User: The target is a bacterial cupin type-2 domain-containing protein: MHYQHLAMFGAVALMAASALAQSSGLTRTLVGRADVSVPGREAVVARVEVAPGAYAGRHTHPGDEISYVMEGEAQLLIDGQSPRTVKAGESFVVPAGVVHDAHNSGSTATRVLGVYVVEKGKPLASPAP

The starting binder is a nanobody: QVQLQESGGGLVQAGGSLRLSCAASGTDISRNLMGWYRQAPGKEREFVATINPDGRTAYADSVKGRFTISRDNAKNTVYLQMNSLKPEDTAVYYCAVWAPPPDDPFTTEKYWGQGTQVTVSS

Co-folded model of the target and the binder:
């Protein structure tokens, strides 16, 4: 019996999806969630797709994002930094609370494995101006 | 439920123009990525243009400078103005929207219209 799968994942997943719905060019599939050794935090693992020409939408996370580009490329737009192009095979980190966006300037979808080490019970993403 | 209805396709001579429309219902296009794709016989459906919620646009290289995506949020309608048409633009054109389904706000799904035929003769 997998009690962990049943109780905790459903509620948090729904909140995270709702917080990201305003970012219309991004689709997100939850692929894993687990406790980490830091009390009060969890790792959320998602497969992220950004449509051609789309912006993910300016947002923050309640913890660090550690992401790996599986296919395509994106312009990573982190407030306070120069735009950076990330390509398949590269990784990037967005610190907790830092406003960021991503743009797919290509003609095919960009696919990213997103790992979020975040506070439990908070939305995975929050929109930002 | 999300529905998209394209119109404005037809037969046009090379060098001519057409304006496609896509009326949406069941979603507010002002909050969604909207797009146009096309599919020629025997080929895969390919990207043509997108418009983001904030109005920023992108185009496939083959249509840049000739096609313009736009929208009227009050009419919940997206447009594709196609100028300087070429026989190579002959295809079924599909409108697309990226929106969450009503019963699963965690995901975003892509919805397609029925398509409208554009035929460009020489």
């Amino acid at each position: 019996m997998h009690y962990q799968h049943l109780a905790m994942f459903g509620a948090v997943a729904l909140m995270a999806a709702s917080a990201l719905a305003q970012s219309s060019g991004l689709t997100r599939t939850l692929v894993g969630r687990a406790d980490v050794s830091v009390p009060g935090r969890e790792a959320v693992v998602a497969r992220v797709e950004v449509a051609p020409g789309a912006y993910a939408g300016r947002h923050t996370h309640p913890g660090d994002e550690i992401s790996y580009v599986m296919e395509g490329e994106a312009q990573l737009l982190i407030d306070g930094q120069s735009p950076r192009t990330v390509k398949a095979g590269e990784s990037f980190v967005v610190p907790a609370g830092v406003v960021h966006d991503a743009h797919n300037s290509g003609s095919t979808a960009t696919r990213v494995l997103g790992v979020y080490v975040v506070e439990k019970g908070k939305p995975l993403a929050s929109p930002a101006p | 439920q999300v529905q998209l209805q394209e119109s404005g396709g037809g037969l046009v001579q090379a060098g001519g123009s057409l304006r496609l429309s896509c009326a949406a219902s069941g979603t507010d296009i002002s909050r969604n990525l909207m797009g146009w794709y096309r599919q020629a016989p025997g080929k895969e459906r390919e990207f043509v243009a997108t418009i983001n919620p904030d109005g920023r646009t992108a185009y496939a290289d083959s249509v840049k400078g000739r096609f313009t995506i736009s929208r009227d949020n009050a009419k919940n309608t997206v447009y594709l103005q196609m100028n300087s048409l070429k026989p190579e633009d002959t295809a079924v054109y599909y409108c697309a929207v990226w929106a969450p389904p009503p019963d699963d706000p965690f995901t975003t799904e892509k919805y397609w219209g029925q398509g409208t035929q554009v035929t460009v003769s020489s």

Where do they meet?

Model: Mainly along two target stretches, Ser24 to Leu26 and the loop from Ala51 to Tyr55. Numbering is sequential along each chain, without an antibody scheme. The binder's Leu33 spans both stretches, its Thr50 and Asn52 hydrogen-bond to the loop's backbone, and its Thr108 bonds to the backbone of target Leu26. All structures and outcomes here are model predictions, untested by experiment.

User: With that design as the baseline, what about Arg31 to Ile together with Asn52 to Asp?

Model: Arg31, in CDR1, grazes target Gln22 and Ser24, while Asn52, in CDR2, bonds to the backbone of target Gly53 and Tyr55. By the model, this mutant is far less likely to bind. No reliable pose emerges, and the pair alone cannot show which change is responsible.

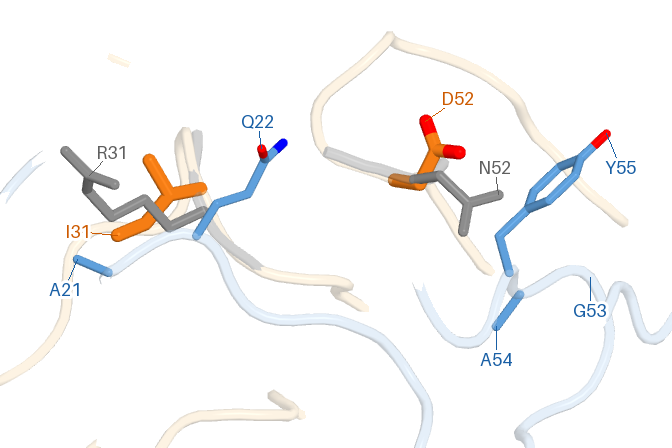
Arg31 to Ile and Asn52 to Asp near target Gln22, Gly53 and Tyr55, with old side chains gray, new ones orange and target residues blue. The close-ups each come from a single predicted structure, whose polar contacts are dashed; the text goes by what most predictions agree on, which may be fewer bonds.

User: And Asn52 to Asp alone?

Model: This keeps Arg31 and replaces only the amide that bonds to target Gly53 and Tyr55. Binding is again predicted to be far less likely, with no dependable pose. Aspartate cannot donate a side-chain hydrogen bond, and its charge probably sits poorly beside backbone carbonyls.

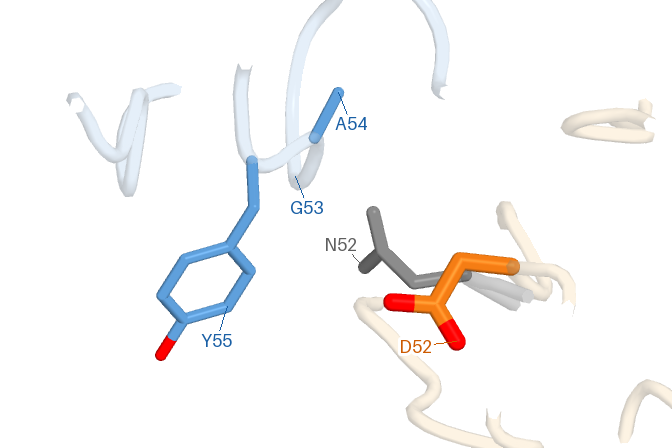
Asn52 to Asp beside target Gly53, Ala54 and Tyr55.

User: What does Pro101 to Ser do?

Model: Pro101 lies in CDR3 and has no lasting contact with the target. The model finds this mutant far more likely to bind, so it becomes the baseline. Serine makes no lasting contact either, but the pose shifts. Binder Phe106 reaches target Ala125 and binder Thr108 pairs backbones with target Leu26, while Asn52 loses its bond to target Tyr55. Removing proline's rigid ring may let CDR3 settle more comfortably.

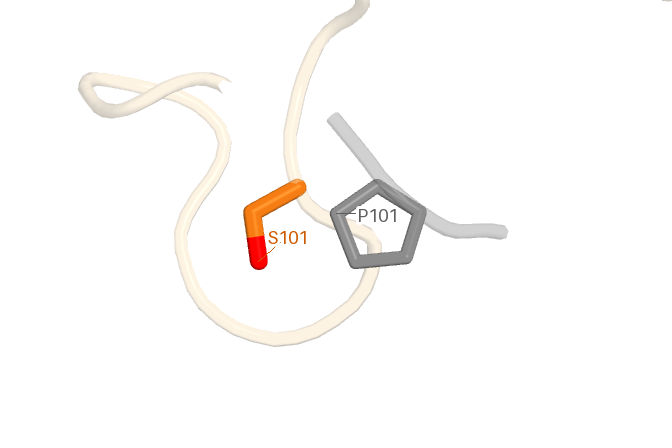
Pro101 to Ser, with the old binder laid onto the new pose and no target residue close enough to draw.

User: How about Asn52 to Gln?

Model: Asn52 now bonds only to the backbone of target Gly53. With glutamine, the modelled chance of binding falls sharply. It merely brushes target Ser24 and Gly53 to Tyr55, suggesting that one extra carbon carries the amide out of bonding position.

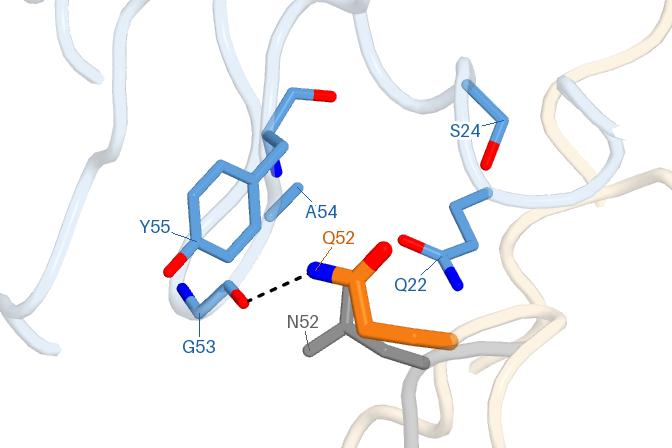
Asn52 to Gln near target Ser24, Gly53, Ala54 and Tyr55.

User: What happens with Leu33 to Phe?

Model: Leu33, in CDR1, rests against target Ser24, Gly25 and Ala54. This mutant is more likely to bind, by the model, and joins Ser101 in the baseline. Phenylalanine keeps those contacts, adds target Ala51 and Gly53, and pairs backbones with target Ser23. Its broad ring plausibly suits a surface of such small residues. The pose also shifts, restoring Asn52's bond to target Tyr55 and moving binder Phe106 onto target Leu30 and Val44, though Thr108 loses its backbone pairing.

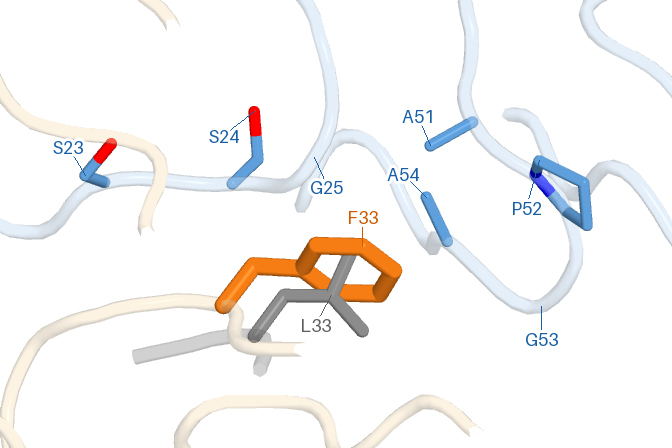
Leu33 to Phe among target Ser23 to Gly25 and Ala51 to Ala54.

User: And the binder's Thr107 to Tyr?

Model: This CDR3 threonine only skims target Arg28. The mutant is predicted to be about as likely to bind, so the baseline stays. Tyrosine lies against target Arg28 and Leu30, and binder Asn32 gains a bond to target Ser23, while Phe106 leaves target Leu30, Val44 and Ala46. The rearrangement brings no clear benefit.

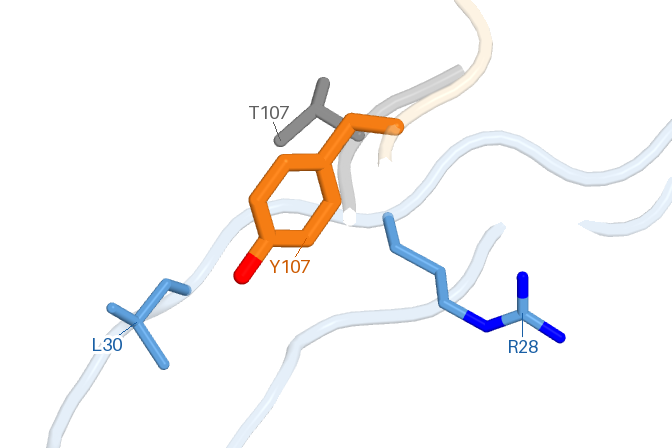
Thr107 to Tyr beside target Arg28 and Leu30.

User: What about Arg31 to Leu with Thr108 to Arg?

Model: In this baseline, Arg31 pairs backbones with target Ser23, and Thr108, in CDR3, leans on target Leu26. The model makes binding far less likely and cannot place the binder with confidence. A long, charged arginine may fit poorly at 108, but neither change is isolated.

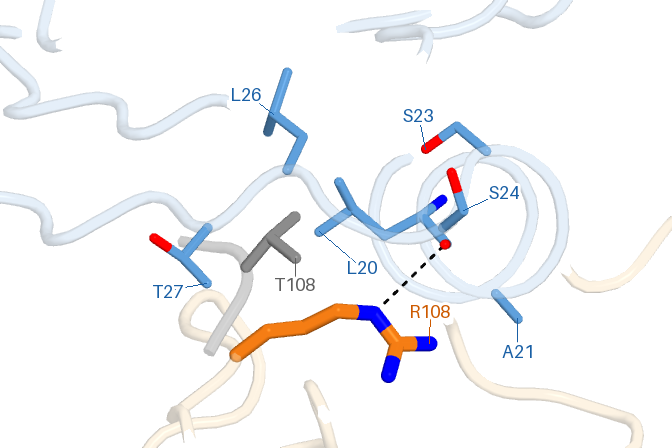
Thr108 to Arg near target Ser23, Ser24, Leu26 and Thr27.

User: Suppose the only change is Thr108 to Met?

Model: That replaces the small polar side chain against target Leu26. The mutant comes out less likely to bind in the model. Methionine touches target Ser23, Ser24 and Leu26, while Phe106 loses target Leu30, Val44 and Ala46. A long, greasy side chain may be a poor partner for the serines.

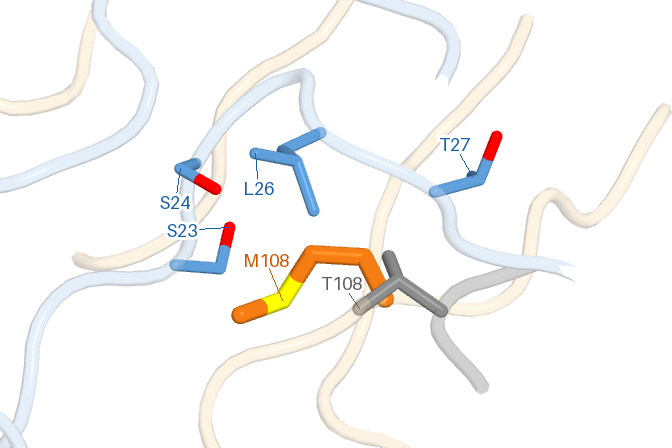
Thr108 to Met beside target Ser23, Ser24, Leu26 and Thr27.

User: How does Asn52 to Ile fare?

Model: Asn52 holds the backbone of target Gly53 and Tyr55 here. Predicted binding becomes much less likely. Isoleucine rests on target Tyr55, but its side chain cannot hydrogen-bond, which is the probable cost. A bond gained between binder Arg56 and that tyrosine does not make up for it.

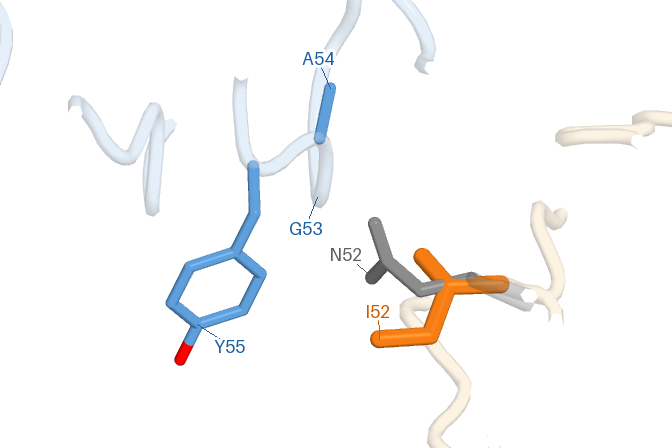
Asn52 to Ile beside target Gly53, Ala54 and Tyr55.

User: And Thr50 to Ser?

Model: Thr50, in CDR2, bonds to the backbone of target Pro52. The computed likelihood of binding is essentially unchanged, and the baseline keeps threonine. Serine makes the same bond, so the methyl group seems dispensable. Phe106 loses target Leu30, Val44 and Ala46 here too, suggesting that those contacts matter little.

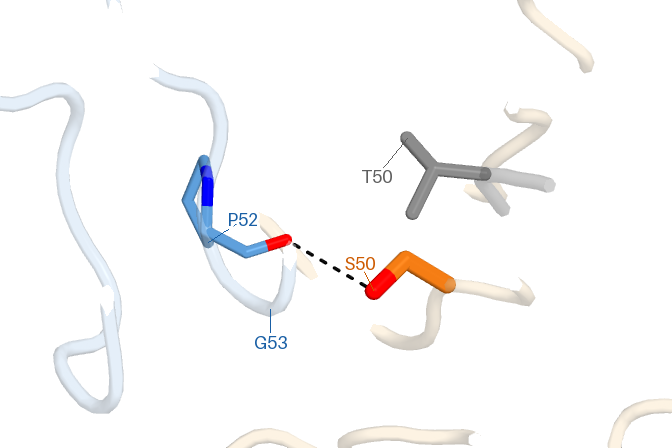
Thr50 to Ser beside target Pro52 and Gly53.

User: What comes of Arg56 to Ile?

Model: Arg56, also in CDR2, lies against target Tyr55. This mutant is far less likely to bind, according to the model. Isoleucine finds no consistent contact, and Asn52 loses both its bonds to the target backbone. Arginine's reach and flat, charged tip suit an aromatic ring, and may steady the loop where Asn52 meets it.

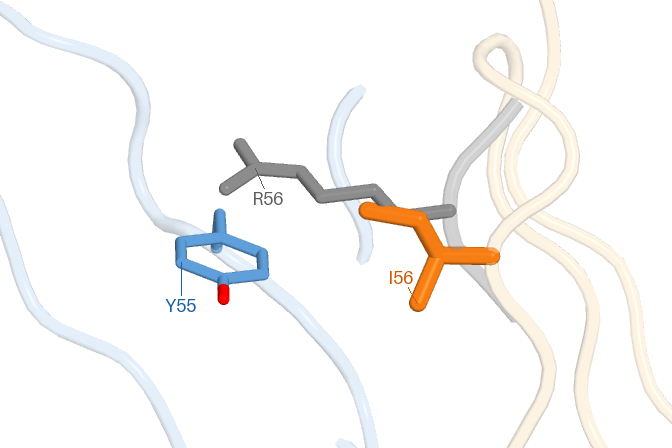
Arg56 to Ile near target Tyr55.

User: What about Thr107 to Val plus Thr108 to Val?

Model: Thr107 grazes target Arg28, and Thr108 rests on target Leu26. The model rates binding about equally likely, leaving the baseline as it is. Val107 has no regular partner, while Val108 touches target Ser23 and Thr27. Valine is close to threonine in shape, so neither hydroxyl appears essential in this pose.

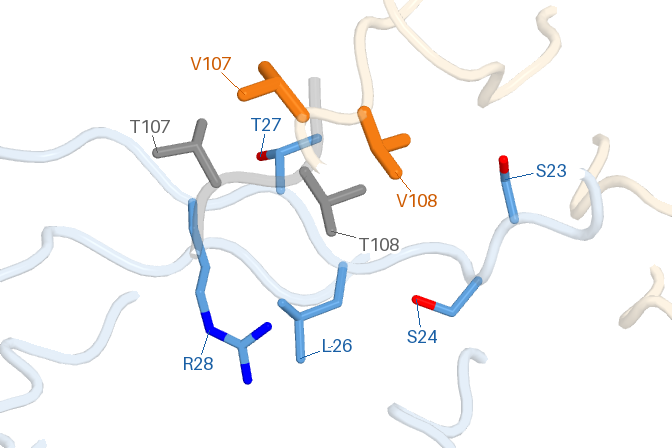
Thr107 to Val and Thr108 to Val near target Ser23, Leu26, Thr27 and Arg28.

User: And Thr107 to Tyr plus Thr108 to Ser?

Model: The starting contacts are the same, with target Arg28 and Leu26 respectively. Binding is more likely by the model, and both changes enter the baseline. Tyr107 nestles against target Leu26, Arg28 and Val48. Ser108 bonds to the backbone of target Ser24 and pairs backbones with target Leu26, while binder Asn32, Phe33 and Pro100 gain contacts with target Ser23.

Tyrosine alone makes little difference, so adding serine tips the balance, perhaps because its small size lets the backbones approach. Whether serine would help without tyrosine is unknown.

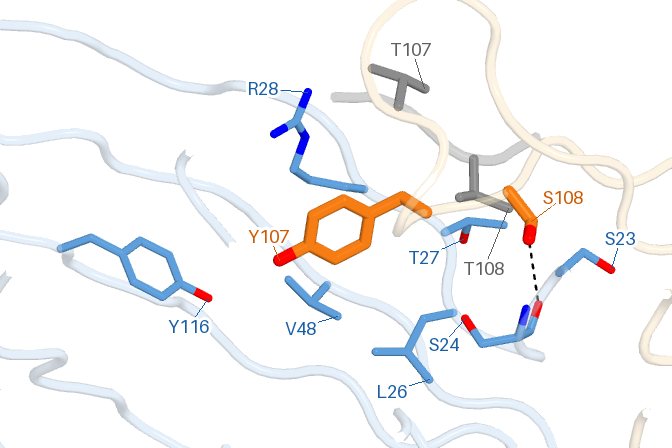
Thr107 to Tyr and Thr108 to Ser among target Ser24, Leu26, Arg28 and Val48.

User: What does Asn52 to Tyr do?

Model: Asn52 still bonds to the backbone of target Gly53 and Tyr55. The prediction is a mutant far less likely to bind, with no trustworthy pose. A bulky ring presumably cannot reproduce the short amide's bonding geometry.

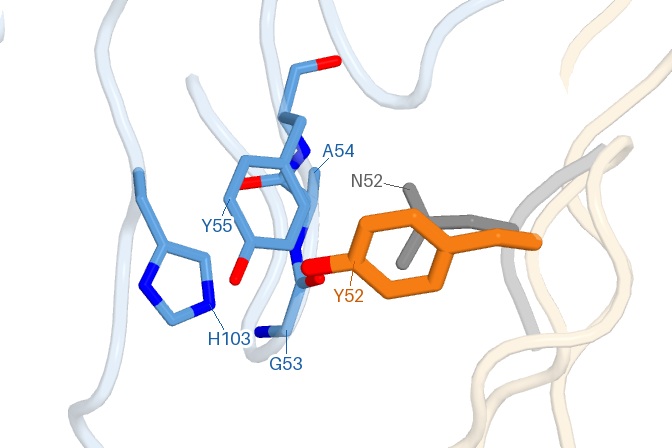
Asn52 to Tyr, laid onto the earlier design's pose, near target Gly53, Ala54, Tyr55 and His103.

User: How about Tyr107 to Glu?

Model: Tyr107 covers target Leu26, Arg28 and Val48. Glutamate lowers the modelled likelihood of binding. It touches target Leu30 and bonds to its backbone, forming no salt bridge with target Arg28, and binder Asp104 loses its own bridge to that arginine. Losing both the ring's packing and this bridge probably outweighs new contacts from binder Trp98 and Phe106.

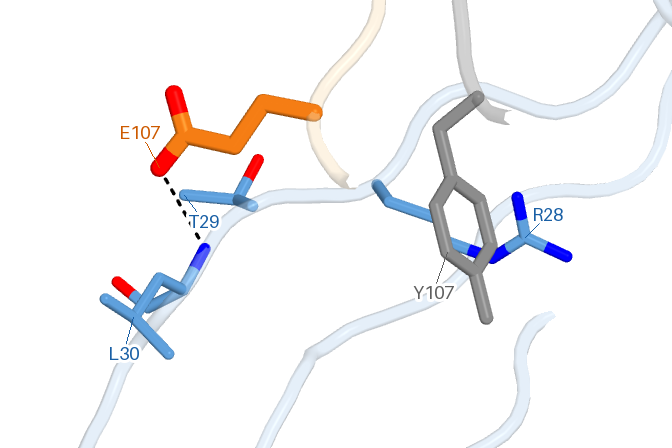
Tyr107 to Glu, with the old binder laid onto the new pose, near target Arg28, Thr29 and Leu30.

User: And Pro100 to Tyr?

Model: Pro100, in CDR3, sits against target Ser23. The model judges this mutant less likely to bind. Tyrosine meets target Ala21 instead, Asn52 loses its bond to target Tyr55, and Asp104 no longer packs against target Arg28. The compact proline may hold a useful loop shape here.

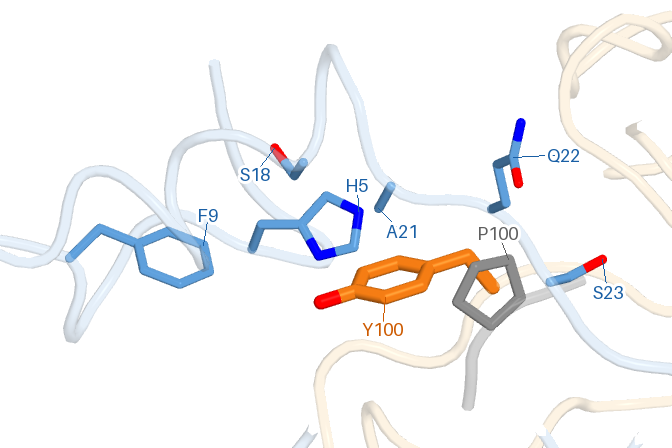
Pro100 to Tyr near target Ala21, Gln22 and Ser23.

User: What happens with Ser108 to Leu?

Model: Ser108 bonds to the target backbone at Ser24 and Leu26. With leucine, binding is far less likely in the model. It touches target Ser23 and Ser24 but makes neither bond, and Phe33 and Pro100 each lose a contact with target Ser23. Its bulk probably holds the backbones apart.

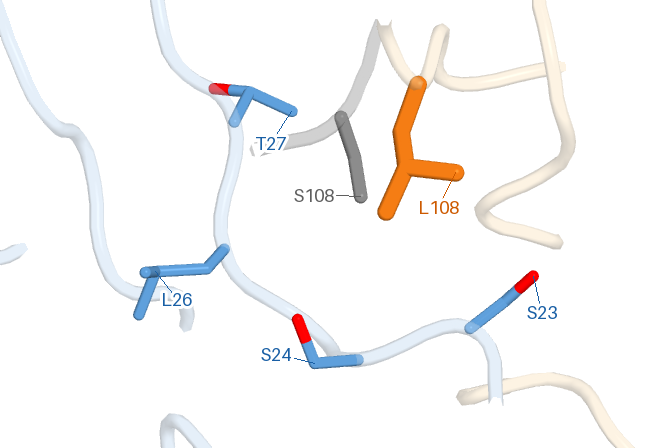
Ser108 to Leu beside target Ser23, Ser24, Leu26 and Thr27.

User: Which design is best overall?

Model: The one carrying Leu33 to Phe, Pro101 to Ser, Thr107 to Tyr and Thr108 to Ser. It is predicted to be far more likely to bind than the starting design, with a confidently modelled interface. Its sequence is: QVQLQESGGGLVQAGGSLRLSCAASGTDISRNFMGWYRQAPGKEREFVATINPDGRTAYADSVKGRFTISRDNAKNTVYLQMNSLKPEDTAVYYCAVWAPSPDDPFYSEKYWGQGTQVTVSS

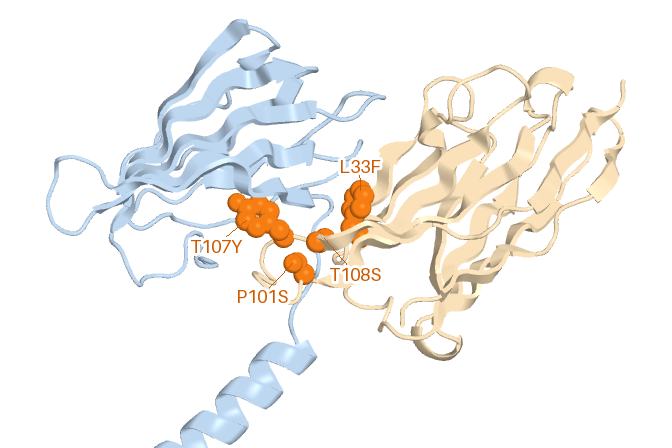
The whole final complex, with the target pale blue, the binder pale orange and side chains that differ from the start as orange spheres.

User: So what does this target want from a binder?

Model: The predictions favor a close fit to exposed backbone along two target stretches. At the loop from Ala51 to Tyr55, they favor binder Asn52, since Asp, Gln, Ile and Tyr all do far worse, with Arg56 against the target's tyrosine. Either threonine or serine serves at binder position 50, and the aromatic Phe33 bridges to the other stretch, target Ser23 to Arg28.

There, they favor a small Ser108 paired with an aromatic Tyr107, in a CDR3 that keeps Pro100 but has serine at 101. Binder Asp104 and Lys110 form salt bridges with target Arg28 and Glu49, though no mutant isolates their worth.

The predictions argue against replacing Asn52, and against isoleucine at 56, tyrosine at 100, glutamate at 107 and bulky side chains at 108. Extra side-chain contact seems a poor trade for hydrogen bonds to this target's backbone.